Substitutions in a minibinder against a Halothiobacillus DNA repair methyltransferase

The binder covered a patch of helices and adjoining loops on methylated-DNA--[protein]-cysteine S-methyltransferase from Halothiobacillus. There, a phenylalanine, a threonine and small alanine side chains lay beside a loop asparagine and an arginine. All structures and outcomes described here were computed, and none rests on a binding measurement.

Target sequence: MLQQKQNATITYTGVETPIGLVFAAFSRGALYRISSGTETEFLQNISPTAGEVPIRADSILNDYARQILAVFTGDTPAHLPLYLETLTPFQQKVLNMTAKIPRGQVRSYGWIAQAIGSPNAHRAVGTALAQNPLPFVIPCHRVVRADGQLGSYSGGGTAVKARLLTLEEVPVAQAAGKFIVPKPFEPIYQP

Starting binder, 90 residues: MSEEFEELVKDYKSGKISFKEFMDKAYEIAKQDEDRALEAMVELEELMEENHEEGSKEAIEADAKIDEIEKLGKQLAKKKKSKKKGKKKQ

The predicted pose of the binder on its target:
Amino acid sequence: MLQQKQNATITYTGVETPIGLVFAAFSRGALYRISSGTETEFLQNISPTAGEVPIRADSILNDYARQILAVFTGDTPAHLPLYLETLTPFQQKVLNMTAKIPRGQVRSYGWIAQAIGSPNAHRAVGTALAQNPLPFVIPCHRVVRADGQLGSYSGGGTAVKARLLTLEEVPVAQAAGKFIVPKPFEPIYQP
Amino acid sequence: MSEEFEELVKDYKSGKISFKEFMDKAYEIAKQDEDRALEAMVELEELMEENHEEGSKEAIEADAKIDEIEKLGKQLAKKKKSKKKGKKKQ
């Protein structure tokens, strides 16, 4: 496939956030990738799919950088277009439902599975969330195990997930080296 | 769902193949890429609950197959991230 037509130019910027440095890349005016960590790690992760060398464009992307920061501080971002068209229908369902979880709340993997019409596919939901190209903005950190344990977080590990939830004023307890959201934490799903 | 998986599910539901054959073929499809691995997990989880009781031999085997597919998907994701040129051809 590919072809002839190459990918659009990828631009990116760095954002200082309450969880540290975050890098965000844009394609055709939409957020294409975001992750925490170093610039080198970020570029290594996006280079295989970018087609061309990404261009750092802090001035051009300044308004988007401010909207990304708003995601972490709880302010309402004005407009942040998201690039999700390459995801499978199942991944899109999972991420779209996850995007509806309000700041300050969490849901279990099973709750998401039920809500998207695949009620038994709890593990597939977890896999789809781990493949989320836009962590923080699509709040996969708000999805936890049914027993309240945080589980894994591809956006920087379980401790980062706990920090994000704490920033969002979700109660997070620590016992025996595990982070746990006390029950009850989610409503019964009603379509 | 891919056409390949649609046919596989149809073959299983019509009785043309067994659940074990379905699991083996789903795994082979899952090897293609992360998306196929995810489809395989979804279908195995749904079919296991529809057709087999918790604790049965089939449910235990399905859980193990799902574990294998989950690991495979993570391995495929790492290969995708490590490819420099994204190219191919053909």

The binder's third helix lay across the patch, while its fourth helix met target Arg123. Each variant was compared with the parent sequence, meaning the best design at that point.

1. L38E, in the binder's third helix, was predicted to be deleterious. Leu38 had rested against target Phe90, Gln91, Ala124 and Thr127, whereas the glutamate variant could not be placed reliably on the target. A likely reason was the cost of stripping water from a carboxylate in largely nonpolar surroundings. Leucine was retained.

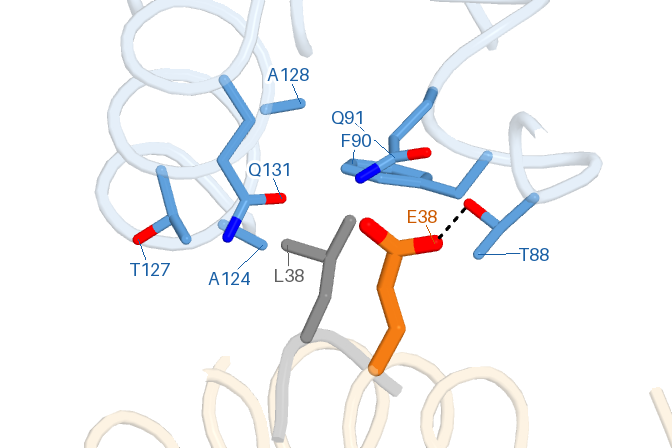
L38E with the old side chain in gray, the new one in orange and target residues in blue, including Phe90, Gln91, Ala124 and Thr127. Only one of the repeated predictions is pictured each time, with dashes for its possible hydrogen bonds; the description keeps to bonds found in a majority of the models.

2. M41L was predicted to be neutral and was not adopted. From the third helix, Met41 had touched target Arg123, Ala124 and Thr127. The shorter, branched leucine reached only Arg123 and Ala124, suggesting that the contact with Thr127 contributed little from this position.

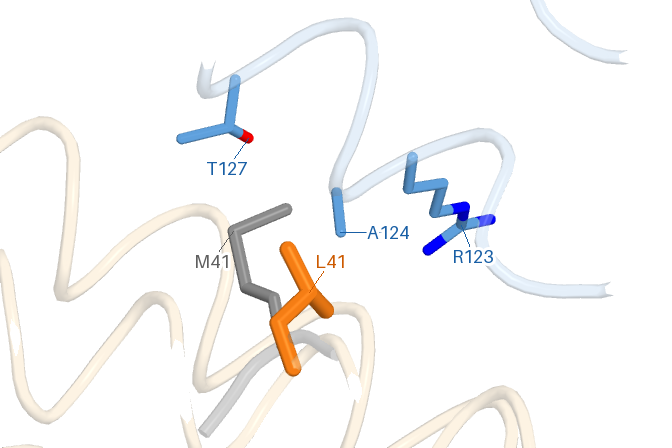
M41L beside target Arg123, Ala124 and Thr127.

3. With V42K, the modelled interface deteriorated, so valine stayed. Binder Val42, one helical turn from Leu38, had sat against target Phe90 and Ala124. Lysine left the complex without a well-defined arrangement, probably because a long, charged side chain was a poor match for this hydrophobic spot.

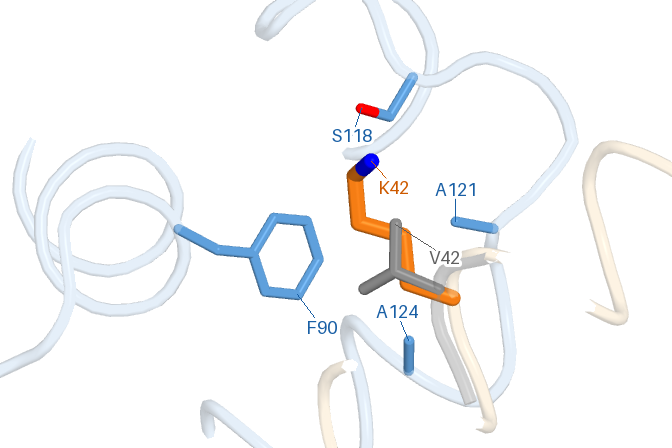
V42K with target Phe90, Ser118, Ala121 and Ala124.

4. E46W, another turn along the third helix, was predicted to be deleterious and was dropped. Glu46 had contacted target Ser118 and hydrogen-bonded to both the backbone and side chain of target Asn120. No dependable binding geometry emerged with tryptophan. Its bulky ring cannot accept hydrogen bonds as a carboxylate does, which may have cost the binder its hold on this loop.

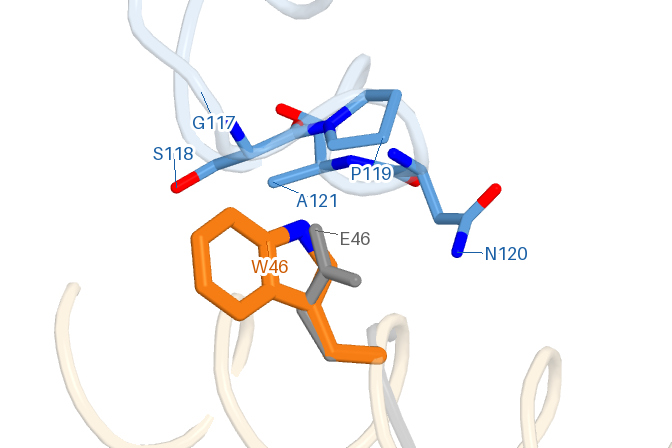
E46W laid onto the parent's pose, near target Ser118, Pro119 and Asn120.

5. The modelled interface deteriorated sharply with V42D. Valine's nonpolar contacts with target Phe90 and Ala124 gave way to an uncertain placement of the whole binder. Since both charges had now fared badly here, the site appeared to need a hydrophobic residue. Aspartate's short reach and low helix propensity may have added to the penalty. Val42 was kept.

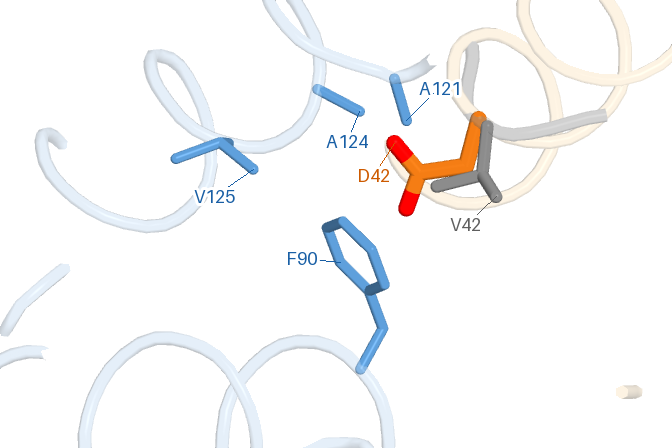
V42D superimposed on the parent's pose, with target Phe90, Ala121, Ala124 and Val125.

6. E46Y was predicted to be deleterious, leaving the parent sequence unchanged. Where Glu46 had hydrogen-bonded to target Asn120, the tyrosine variant found no convincing fit. Tyrosine has a polar hydroxyl, but carries it at the end of a rigid ring. Together with the tryptophan result, this suggested that the loop suited a slimmer, flexible hydrogen-bond acceptor.

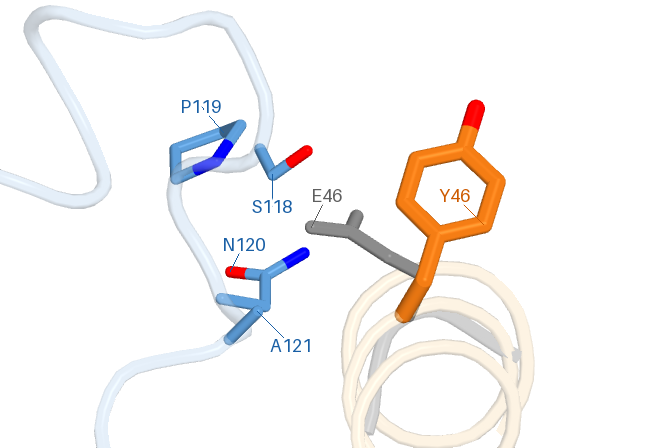
E46Y laid onto the parent's pose, beside target Ser118, Pro119, Asn120 and Ala121.

7. K83W, in the loop following the binder's fourth helix, left the modelled interface about as good as before. Lys83 had made no lasting contact with the target, while tryptophan lay against target Pro48. Aromatic rings often pair well with proline, but this peripheral contact brought no evident gain, and the substitution was not kept.

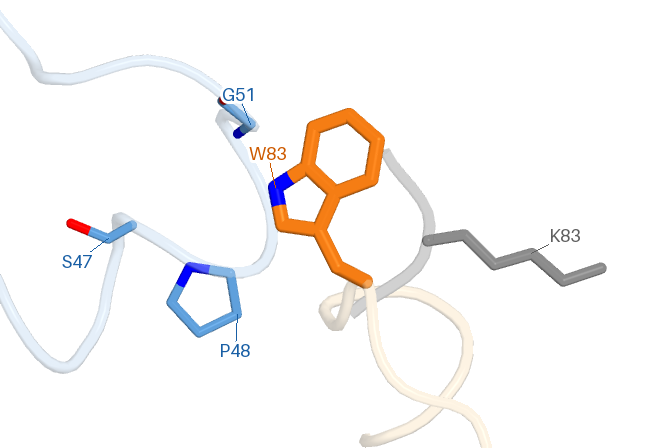
K83W with the old binder laid onto the new pose, near target Ser47, Pro48 and Gly51.

8. For L38N, the predicted effect was deleterious. Leucine had fitted against target Phe90, Gln91, Ala124 and Thr127, but with asparagine the binder's position became doubtful. Asparagine is uncharged and close to leucine in size, so the problem it shared with glutamate was probably polarity and the loss of nonpolar packing. The variant was set aside.

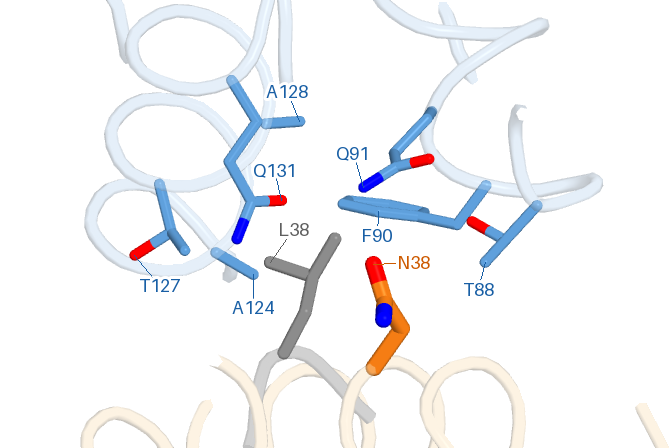
L38N facing target Phe90, Gln91, Ala124 and Thr127.

9. L38F was predicted to be beneficial and entered the parent sequence. Phenylalanine preserved the contacts with target Phe90, Gln91 and Thr127, gave up Ala124, and reached Thr88 and Ala128. Elsewhere, binder Val42 met target Ala121, the backbone of binder Asp63 hydrogen-bonded to target Arg123, and binder Glu70 hydrogen-bonded to target Thr127. The broader hydrophobic ring seemed to cover the patch better and adjust the seating of both helices.

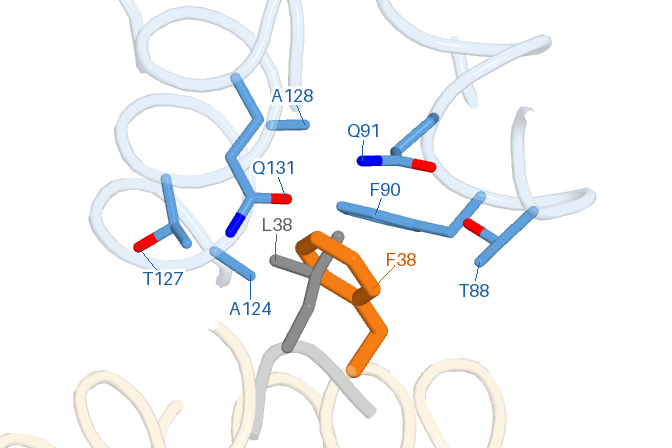
L38F among target Thr88, Phe90, Gln91, Thr127 and Ala128.

10. S82A, at the end of the fourth helix, was neutral in the prediction. Neither serine nor alanine held a steady contact with the target. Binder Asp35 picked up a contact with target Pro89, to no apparent advantage, and Ser82 remained.

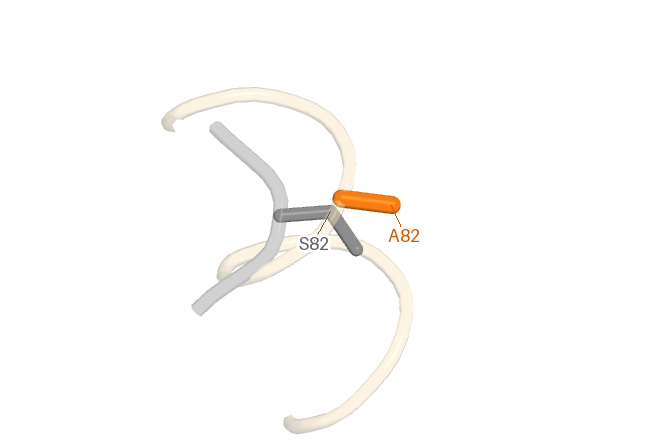
S82A, with no target residue close enough to be drawn.

11. The modelled interface deteriorated with D63Q, in the fourth helix. Asp63 had hydrogen-bonded through its backbone to target Arg123, whereas glutamine only grazed that residue. Removing a negative charge near the arginine may have weakened the predicted attraction. A new contact between binder Asp35 and target Pro89 did not compensate, and Asp63 was retained.

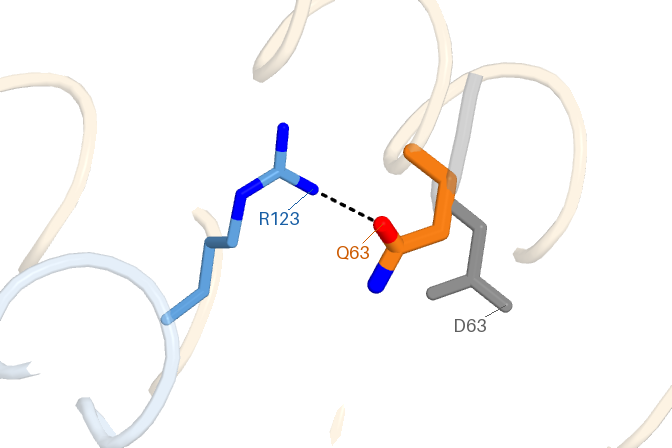
D63Q next to target Arg123.

12. With I66L, also in the fourth helix, the modelled interface improved, and the substitution was carried forward. Both isomers leaned against target Arg123, so the contacts alone did not explain the gain. Leucine branches farther from the backbone and generally suits helices better, which may have steadied this segment or eased its fit against the arginine.

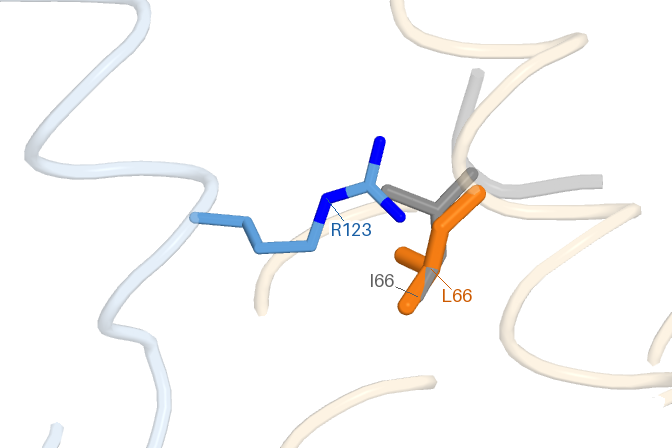
I66L alongside target Arg123.

13. F38L, a return to the starting residue, was predicted to be strongly deleterious. Leucine regained target Ala124 but lost Ala128, and binder Met41 gained a contact with target Thr127. Meanwhile, binder Val42 parted from target Ala121, binder Asp63 lost the salt bridge it had by then formed with target Arg123, and binder Glu70 lost its hydrogen bond to target Thr127. This near reversal of variant 9 supported the idea that the ring influenced contacts well beyond its own. Phe38 stayed.

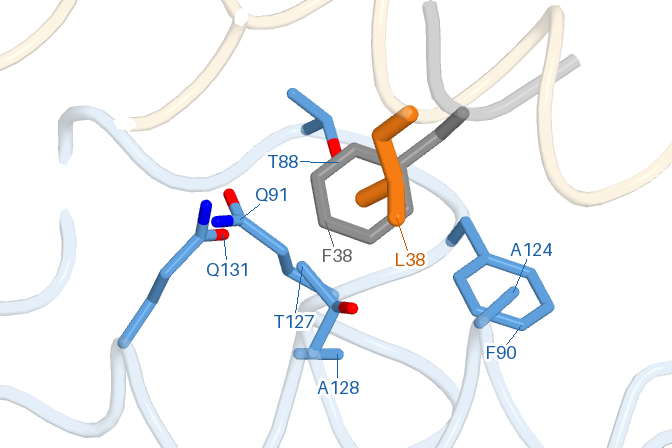
F38L with target Phe90, Gln91, Ala124, Thr127 and Ala128.

14. L76F, farther along the fourth helix, was predicted to be beneficial and joined the parent sequence. Neither residue engaged the target consistently, so the interface contacts offered no explanation. An effect of the larger ring on the binder's own packing was possible but remained conjecture.

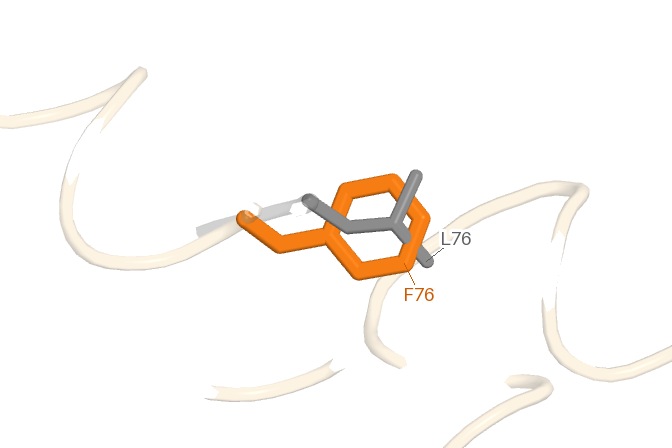
L76F, with no target residue within drawing range.

15. A37M+E53P improved the modelled interface, and both substitutions were kept. In the third helix, Ala37 had lacked a stable target contact, and the longer methionine just brushed target Gln131. Binder position 53, in a loop, had no regular target partner before or after, although proline may have stiffened that loop. A hydrogen bond between binder Glu34 and target Gln91 was lost. These contacts did not account for the gain, and neither substitution could be credited alone.

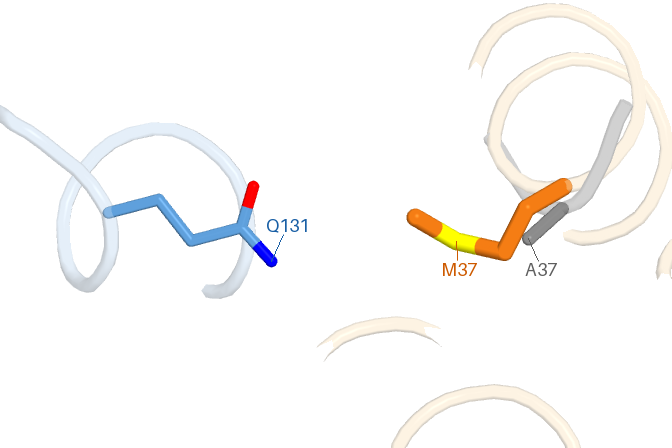
A37M near target Gln131.

16. S82A, made in the updated parent sequence, was predicted to be neutral. Binder position 82 again had no persistent target contact with either side chain. Its neighbour Lys83 came to touch target Pro48, but as in variant 7, reaching that proline made no clear difference. Serine was retained.

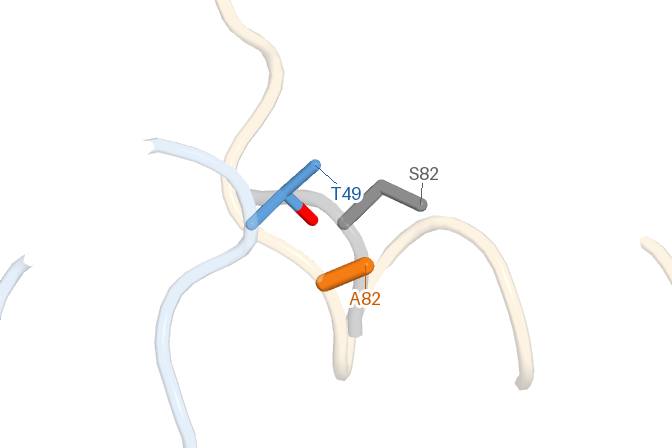
S82A near target Thr49.

17. With D35M, in the third helix, the modelled interface neither improved nor deteriorated appreciably. Aspartate had touched target Thr88, and methionine instead touched Pro89. This edge of the site seemed to tolerate either a charged or a nonpolar side chain, and the substitution was not adopted.

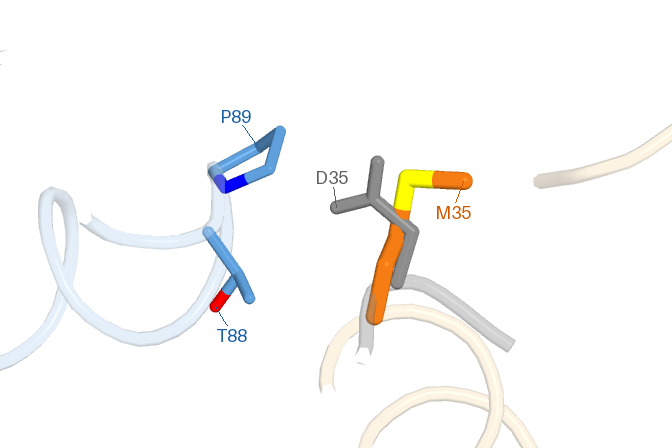
D35M beside target Thr88 and Pro89.

The best design overall was variant 15, which carried A37M+L38F+E53P+I66L+L76F. It was predicted to be far better than the starting binder, and its interface was modelled with confidence.

Final sequence: MSEEFEELVKDYKSGKISFKEFMDKAYEIAKQDEDRMFEAMVELEELMEENHPEGSKEAIEADAKLDEIEKLGKQFAKKKKSKKKGKKKQ

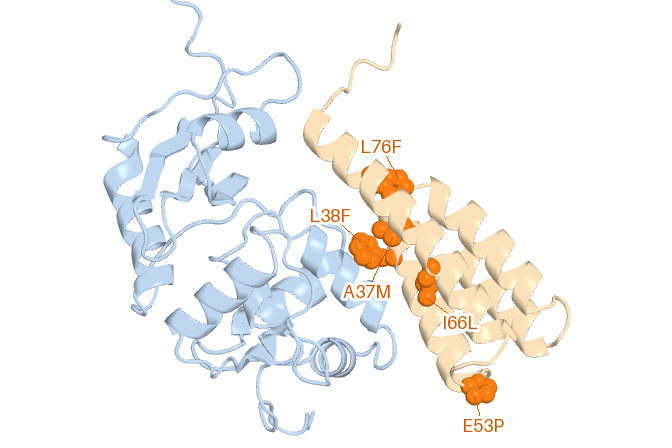
The whole final complex, with the target in pale blue, the binder in pale orange and the side chains that differ from the start as orange spheres.

The predictions favored a hydrophobic face on the binder's third helix. Phe38 covered target Phe90, Gln91, Thr127 and Ala128, Val42 met target Phe90 and Ala121, and either methionine or leucine served at position 41. Beside this face, the favored design placed hydrogen-bond acceptors: Glu46 for target Asn120, and Glu45, which was never varied, for the backbone of target His122, Arg123 and Ala124.

On the fourth helix, the predictions favored surrounding target Arg123 with leucine at position 66 and the carboxylates of Asp63, Asp67 and Glu70, though only Asp63 among those acids was varied. Phe76 and the Met37 and Pro53 pair were also favored, for unclear reasons, while the substitutions at binder positions 35, 82 and 83 offered little. The changes to avoid, according to the models, were a polar residue or a return to leucine at position 38, either charge at 42, a bulky aromatic at 46, and replacing the acid at 63 with glutamine.